# Antibody substitutions at a surface of Corynebacterium thioredoxin

The antibody Fv covers a patch of Corynebacterium thioredoxin where a helix meets several loops. Two methionines and a tryptophan offer hydrophobic surface, while exposed backbone offers hydrogen-bond partners. Every structure and outcome here is computed, and none comes from a binding measurement.

Target: MAESVTVTQDTFRSSVIDAGRPVIVDFWASWCGPCRQMEPVLDSIAEDYDGRVTVAKVNVDEERLLASMYQIMSIPALLVFKDGHKVAELHGKQSRAALAETLDALV

Starting Fv: VH: QVQLQESGPGLVKPSQTLSLTCSFSGFSASDPDFVVGWIRQPSGKGLEWLAHINWIDFKNYNPSLKSRLTISKDTSKNQVSLKITSVTAADTAVYFCAHFQRFFGSIPYWGQGTLVTVSS VL: DIQMTQSTSSLSASVGDRVTITCRASQSIDSYLNWYQQKPGKAVKLLIYYASTLESGVPSRFSGSGSGTDYTLTISSLQQEDFATYFCQQSLIKPFTFGQGTKLEIK

Predicted structure:
Amino acid sequence: MAESVTVTQDTFRSSVIDAGRPVIVDFWASWCGPCRQMEPVLDSIAEDYDGRVTVAKVNVDEERLLASMYQIMSIPALLVFKDGHKVAELHGKQSRAALAETLDALV
Amino acid sequence: QVQLQESGPGLVKPSQTLSLTCSFSGFSASDPDFVVGWIRQPSGKGLEWLAHINWIDFKNYNPSLKSRLTISKDTSKNQVSLKITSVTAADTAVYFCAHFQRFFGSIPYWGQGTLVTVSS
Amino acid sequence: DIQMTQSTSSLSASVGDRVTITCRASQSIDSYLNWYQQKPGKAVKLLIYYASTLESGVPSRFSGSGSGTDYTLTISSLQQEDFATYFCQQSLIKPFTFGQGTKLEIK
Repeated sequence: MAESVTVTQDTFRSSVIDAGRPVIVDFWASWCGPCRQMEPVLDSIAEDYDGRVTVAKVNVDEERLLASMYQIMSIPALLVFKDGHKVAELHGKQSRAALAETLDALV
Repeated sequence: QVQLQESGPGLVKPSQTLSLTCSFSGFSASDPDFVVGWIRQPSGKGLEWLAHINWIDFKNYNPSLKSRLTISKDTSKNQVSLKITSVTAADTAVYFCAHFQRFFGSIPYWGQGTLVTVSS
Repeated sequence: DIQMTQSTSSLSASVGDRVTITCRASQSIDSYLNWYQQKPGKAVKLLIYYASTLESGVPSRFSGSGSGTDYTLTISSLQQEDFATYFCQQSLIKPFTFGQGTKLEIK
């Protein structure tokens, strides 16, 4: 069963930086309507890319230091990491097709 | 109470470096929510974002001006500074220091602005 | 860069009027649109953030609406102190960009 992983400042290194595969990190908050609209899309990505890409979620209200370290000034923000390095940033609501295009280039 | 106040030279000759200082109070440069930067407004024209800096000195610059801009922070003095090299008449403007809201990118706190004129 | 356009540069109105000011983005900005009031000799004042959220201390006669590329600021019953210049600003993508401003003048 493929599900997104909730990530905190304490788990970011192990879950994102030191991951053995690409990670797409969703910076979100409960008050963010577009973030909620993205949820089914990200669930679909988690299912279809199981074993190839990890979907991680960071709540910006709970992880203020982490959001600040990556300069998150608007949400949703999707940061893609590969081999411990940020390789893409996607801002605002994204279609499944746009996400797939980005991720297919990395797997 | 949040306050920001700009300090600048008033008049700068073309080709020189413009240096601006923002002195602030009522918030800490060590707070993860700290984002302070500069916006300018040429006479009778719109506002232009220049740069901002966060609590760990992560810097963002307007790409159109990036080669001429340097932003820095002095946490012990509660100051943020901006330098603009090789100024021309196009750099004549009112310069504002401001504190940005991190998650919305809105700007709830502005200084009063300081006029800088580039003239030979 | 996202271009912000306020098609009306100047607008004349009387106290008590309902006034609308429009702002258009060159691409969708997902409600990351903020409104400011500027008066000579005073600090710029944030009125509305995230398209429709009223900043603390701002009178309820101010409201914001819109989505996608088209946004409006409404003053429901204009007061003497509301004569000023109004700017929109997008905050989805850096560089943050501003509309040219709409000056609201006494008729």

Binder residues carry H: or L: for the heavy or light chain, and target residues have no prefix. Numbering is sequential along each chain. Each step is compared with the parent sequence, the best design up to that point.

## Step 1: L:L92H

In CDR-L3, L:Leu92 rests against His91 and hydrogen-bonds through its backbone to Ser74. Histidine here is predicted to impair binding severely. The variant cannot be placed reliably on the target, so one can only infer that a rigid, polar ring replaces leucine's aliphatic surface poorly.

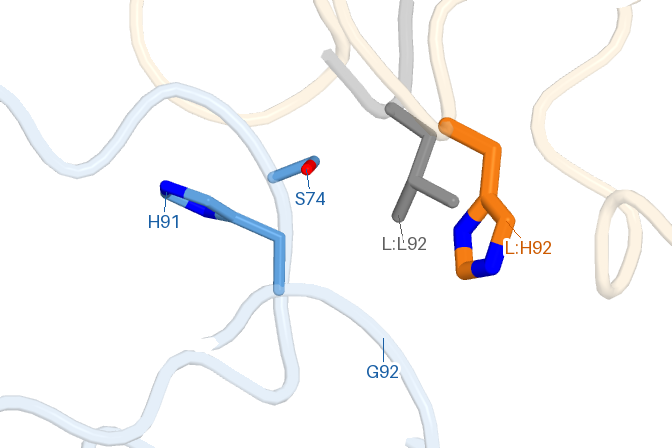
L:L92H beside Ser74, His91 and Gly92, with the old side chain gray, the new one orange and target residues blue. These views use one predicted model apiece and draw its polar contacts as dashes; the description keeps to bonds found in a majority of the models.

## Step 2: L:L92N

Asparagine replaces the same leucine against His91, keeping a branched shape. The result is a large predicted loss. Again the binding geometry is uncertain, but failure with a side chain of similar size suggests that hydrophobicity matters here.

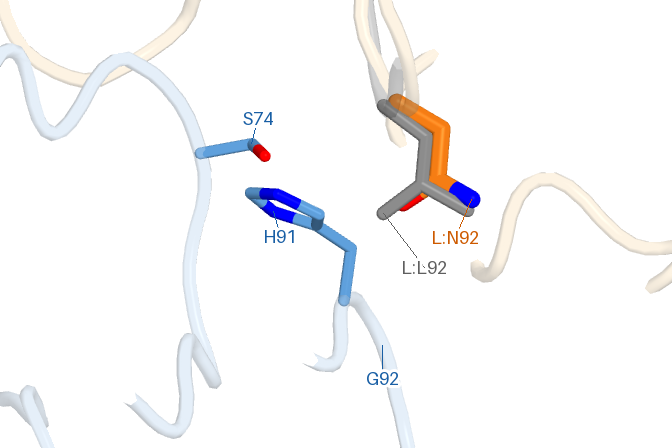
L:L92N, laid onto the parent's pose, with Ser74, His91 and Gly92.

## Step 3: H:I56F

H:Ile56 in CDR-H2 lies against Met69 on the target helix. The phenylalanine variant is a poorer predicted binder, and its contacts are unresolved. Since both residues are hydrophobic, the ring's size or shape is the likely difficulty.

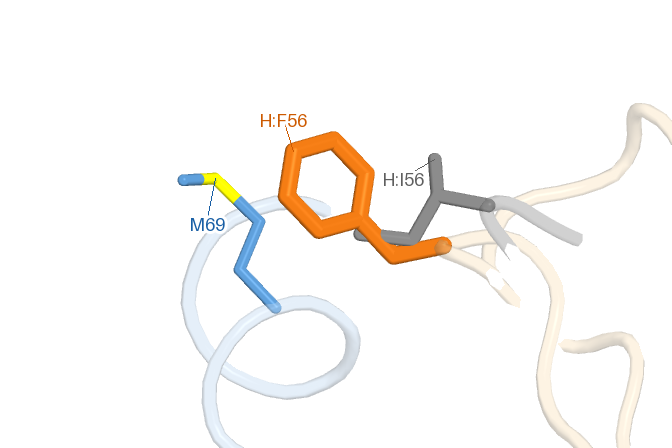
H:I56F next to Met69.

## Step 4: H:R102A + L:L92R

H:Arg102 in CDR-H3 hydrogen-bonds to Ser68 and the backbone of Arg64, lying against that arginine despite their like charges. It becomes alanine, while the leucine on His91 becomes arginine. Together they are predicted to diminish binding, and no dependable complex emerges. Lost hydrogen bonds, lost leucine packing or both may outweigh any relief of repulsion.

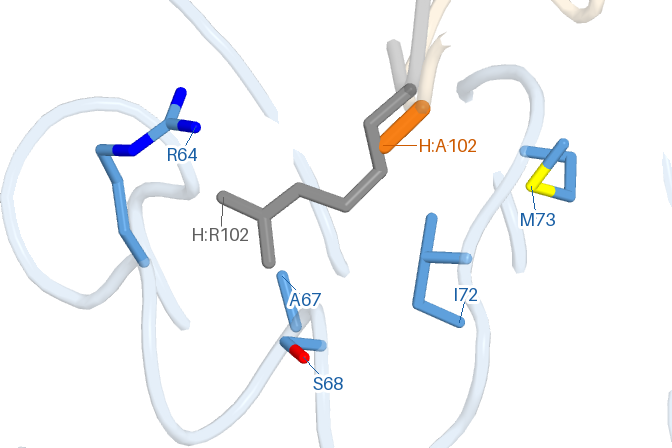
H:R102A with Arg64, Ala67, Ser68, Ile72 and Met73.

## Step 5: H:P32S + H:W55K

Both residues hydrogen-bond to Ser68, H:Pro32 of CDR-H1 doing so through its backbone. H:Trp55 of CDR-H2 also covers Leu65 and Ser68. With serine and lysine, the Fv is predicted to bind far worse. Its placement is uncertain; a looser CDR-H1 or a charge beside Leu65 could be responsible.

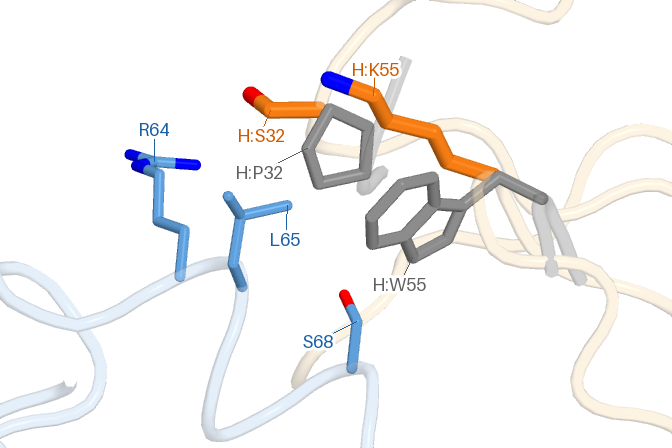
H:P32S + H:W55K with Arg64, Leu65 and Ser68.

## Step 6: H:Q101K

H:Gln101 in CDR-H3 only grazes Met73. Lysine is predicted to improve binding, and it enters the parent sequence.

The lysine is just as peripheral, but contacts change elsewhere. H:Phe103 gains a backbone-to-backbone hydrogen bond with Met73, L:Lys94 bonds to the Gln71 backbone, and H:Ile56 reaches Leu65, while H:Arg102 stops leaning on Arg64. The benefit therefore seems indirect, perhaps from a small adjustment in how the loops sit.

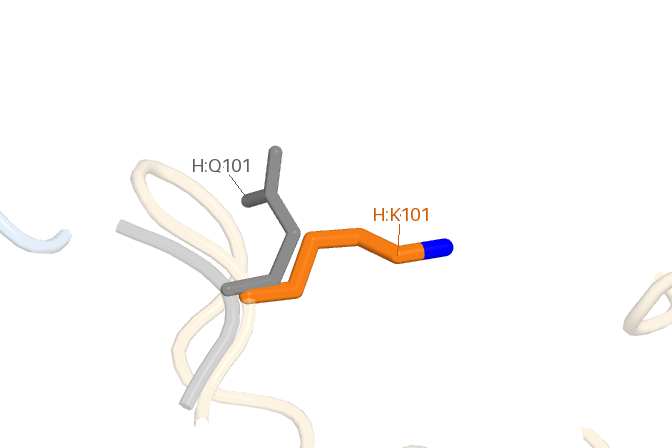
H:Q101K, with no target residue close enough to be drawn.

## Step 7: H:N54T + H:R102M

H:Asn54 in CDR-H2 hydrogen-bonds to the Ser68 backbone, and H:Arg102 to Ser68 and the Arg64 backbone. Replacing both brings a large predicted loss, without a trustworthy model of the contacts. Methionine cannot reproduce arginine's hydrogen bonds and threonine has less reach than asparagine, so either may loosen the hold on the helix.

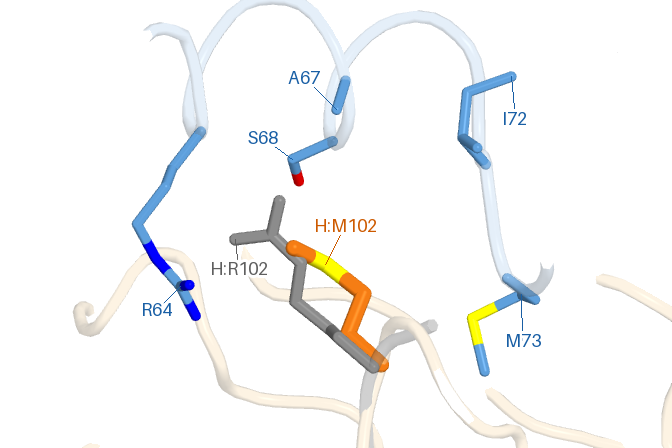
H:R102M with Arg64, Ala67, Ser68, Ile72 and Met73.

## Step 8: L:Y50F + L:L92K

L:Tyr50 in CDR-L2, which brushes Pro34, loses its hydroxyl, and lysine replaces the leucine against His91. This variant is a much poorer predicted binder with no well-defined orientation. The two effects cannot be separated, although the result fits the other losses with polar or charged residues replacing L:Leu92.

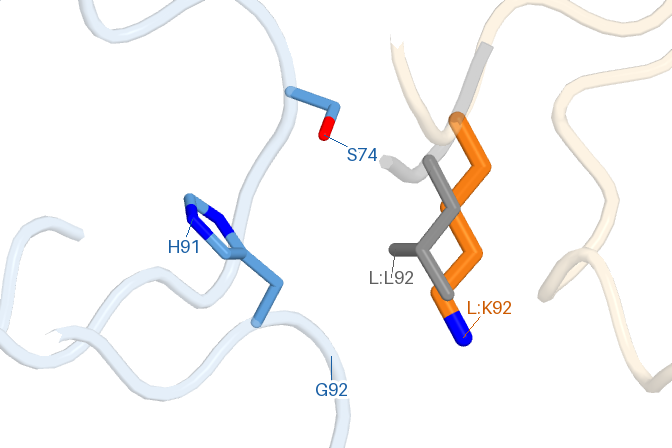
L:L92K with Ser74, His91 and Gly92.

## Step 9: H:P32E + H:W55R

In the current parent, H:Pro32 makes only glancing contact with Arg64 and Ser68, while H:Trp55 still covers Leu65 and bonds to Ser68. The two charged replacements are predicted to impair binding greatly. Glutamate could in principle pair with Arg64, but there is no reliable structure to show it. As in step 5, losing the proline or putting a cation near Leu65 may be costly.

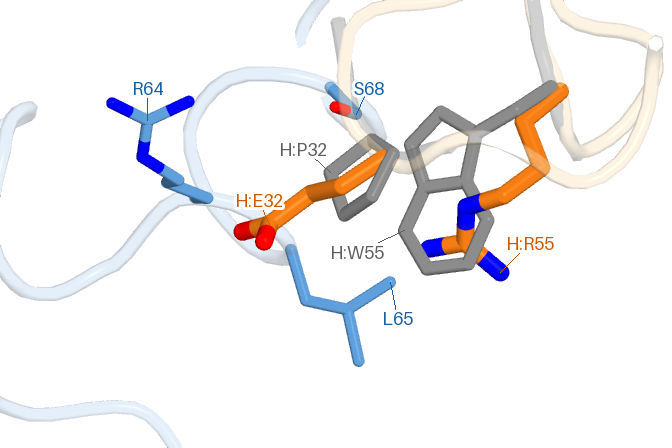
H:P32E + H:W55R, laid onto the parent's pose, with Arg64, Leu65 and Ser68.

## Step 10: H:F103S

H:Phe103 in CDR-H3 nestles among Trp31, Val60, Ala67 and Ile72, and its backbone bonds to that of Met73. Serine is predicted to diminish binding.

Of those contacts, only Trp31 remains, and neighbouring H:Phe104 loses a backbone hydrogen bond to Met73. H:Phe100 and H:Arg102 now settle against Met73, and L:Tyr50 against Pro34, but this apparently cannot compensate for vacating the hydrophobic pocket.

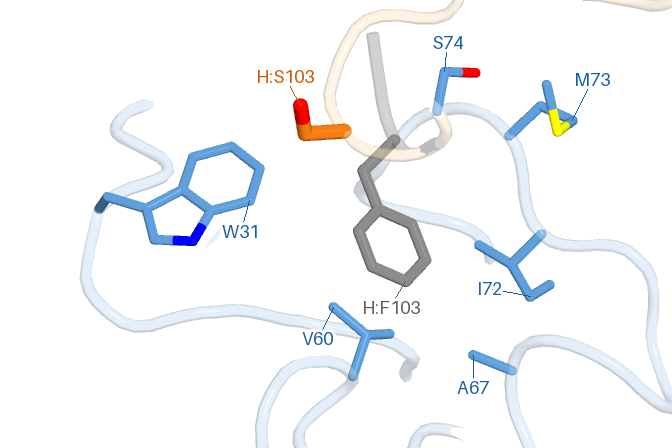
H:F103S with Trp31, Val60, Ala67, Ile72, Met73 and Ser74.

## Step 11: H:N54H + H:F100G

Histidine replaces the asparagine bonded to the Ser68 backbone, and glycine replaces H:Phe100, a CDR-H3 residue in marginal contact with Met73. The predicted loss is large, and the new contacts cannot be assigned. Histidine may miss the hydrogen-bond geometry, or glycine may deprive CDR-H3 of internal support.

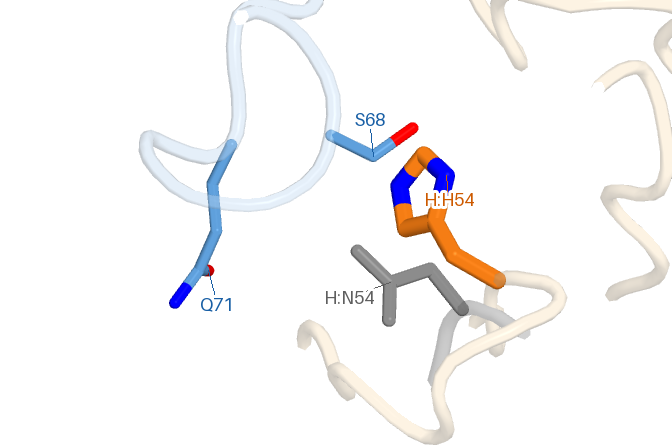
H:N54H near Ser68 and Gln71.

## Step 12: H:F58R

H:Phe58 in CDR-H2 lies across Met69 and Gln71. Arginine is predicted to boost binding and joins H:Q101K in the parent sequence.

It keeps both contacts and adds a hydrogen bond to the Met69 backbone, while H:Arg102 gains contact with Met73. Arginine probably suits this site because its aliphatic stem stands in for the ring while its guanidinium group donates to a backbone carbonyl.

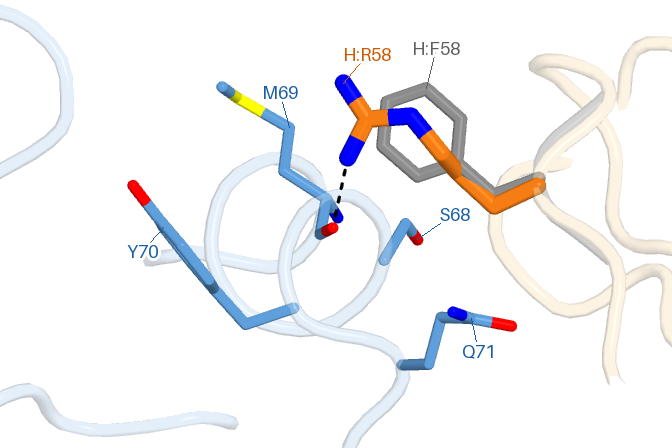
H:F58R with Ser68, Met69, Tyr70 and Gln71.

## Step 13: H:W55V + L:K94R

Valine replaces the tryptophan that covers Leu65 and bonds to Ser68, and arginine replaces the CDR-L3 lysine bonded to the Gln71 backbone. The pair gives a large predicted gain, and both substitutions are carried forward.

H:Val55 only skims Leu65 and Ser68, and L:Arg94 keeps the Gln71 bond. Relative to the parent, H:Arg102 gains a hydrogen bond to the Arg64 backbone, while H:Ile56 loses its packing with Leu65 and H:Arg58 its packing with Met69. These contacts do not readily explain so large a gain, and neither substitution can be credited alone. Tryptophan is evidently dispensable in this setting, which hints that steps 5 and 9 suffer from the added charge or the missing proline.

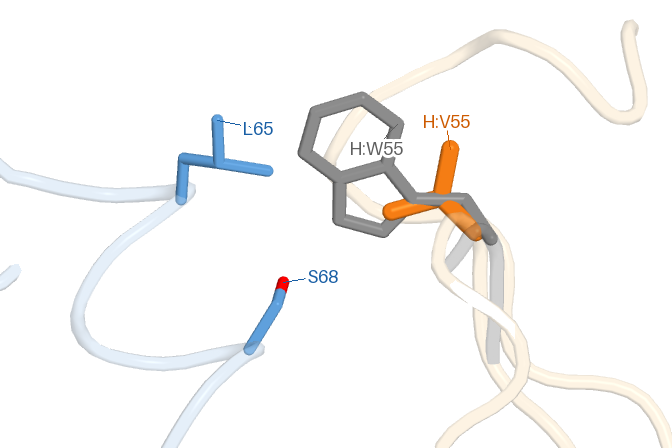
H:W55V beside Leu65 and Ser68.

## Step 14: L:Y50I

L:Tyr50 sits at the rim, in light contact with Pro34. Isoleucine leaves predicted binding essentially unchanged, and the parent keeps its tyrosine. The new side chain has no persistent target contact, suggesting that this position contributes little.

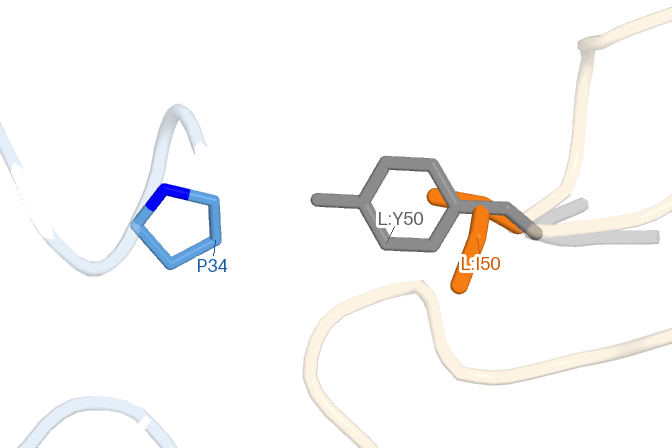
L:Y50I near Pro34.

## Step 15: L:S91I

L:Ser91 in CDR-L3 hydrogen-bonds through its backbone to Ser74. The isoleucine variant is predicted to bind worse. That bond gives way to a faint contact, even as H:Phe100 meets Met73 and H:Phe103 gains backbone bonds to Met73 and Ile75. A bulky, β-branched side chain may displace the CDR-L3 backbone from Ser74.

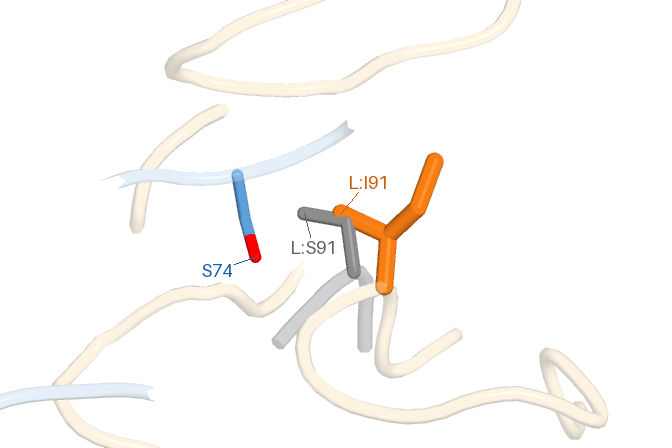
L:S91I next to Ser74.

## The resulting design: H:W55V + H:F58R + H:Q101K + L:K94R

The best design is the variant from step 13. It is a far better predicted binder than the starting Fv, and its interface is modelled with confidence.

Final Fv: VH: QVQLQESGPGLVKPSQTLSLTCSFSGFSASDPDFVVGWIRQPSGKGLEWLAHINVIDRKNYNPSLKSRLTISKDTSKNQVSLKITSVTAADTAVYFCAHFKRFFGSIPYWGQGTLVTVSS VL: DIQMTQSTSSLSASVGDRVTITCRASQSIDSYLNWYQQKPGKAVKLLIYYASTLESGVPSRFSGSGSGTDYTLTISSLQQEDFATYFCQQSLIRPFTFGQGTKLEIK

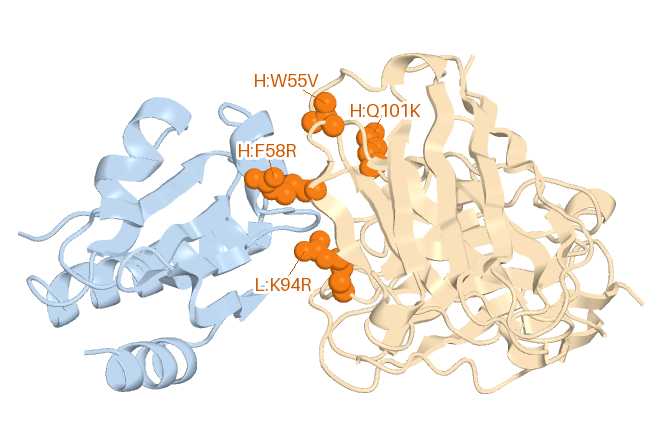
The whole final complex, with the target pale blue, the binder pale orange and side chains that differ from the start as orange spheres.

## What this target wants from a binder

The predictions favor a hydrophobic centre. H:Phe103 supplies a large ring among Trp31, Val60, Ala67, Ile72 and Ile75, with H:Phe104 also against Trp31. H:Val35, H:His52 and L:Phe96 gather around Met73, though these three and H:Phe104 are never varied. Aliphatic side chains appear preferred at H:Ile56, against Met69, and L:Leu92, against His91.

Around that centre, they favor hydrogen-bond donors that reach target backbone: H:Asn54 to Ser68, H:Arg58 to Met69, H:Arg102 to Arg64 and L:Arg94 to Gln71. Only H:Arg58 among these is tested alone. L:Arg94 is favored together with the small H:Val55, and H:Lys101 seems to help indirectly.

The predictions argue against polar or charged replacements for L:Leu92, a small polar residue for H:Phe103, and added bulk at H:Ile56 or L:Ser91. From paired substitutions only, they also disfavor replacing H:Asn54 or H:Arg102, or losing H:Pro32 while putting a positive charge at H:55. The rim position L:50 appears more tolerant.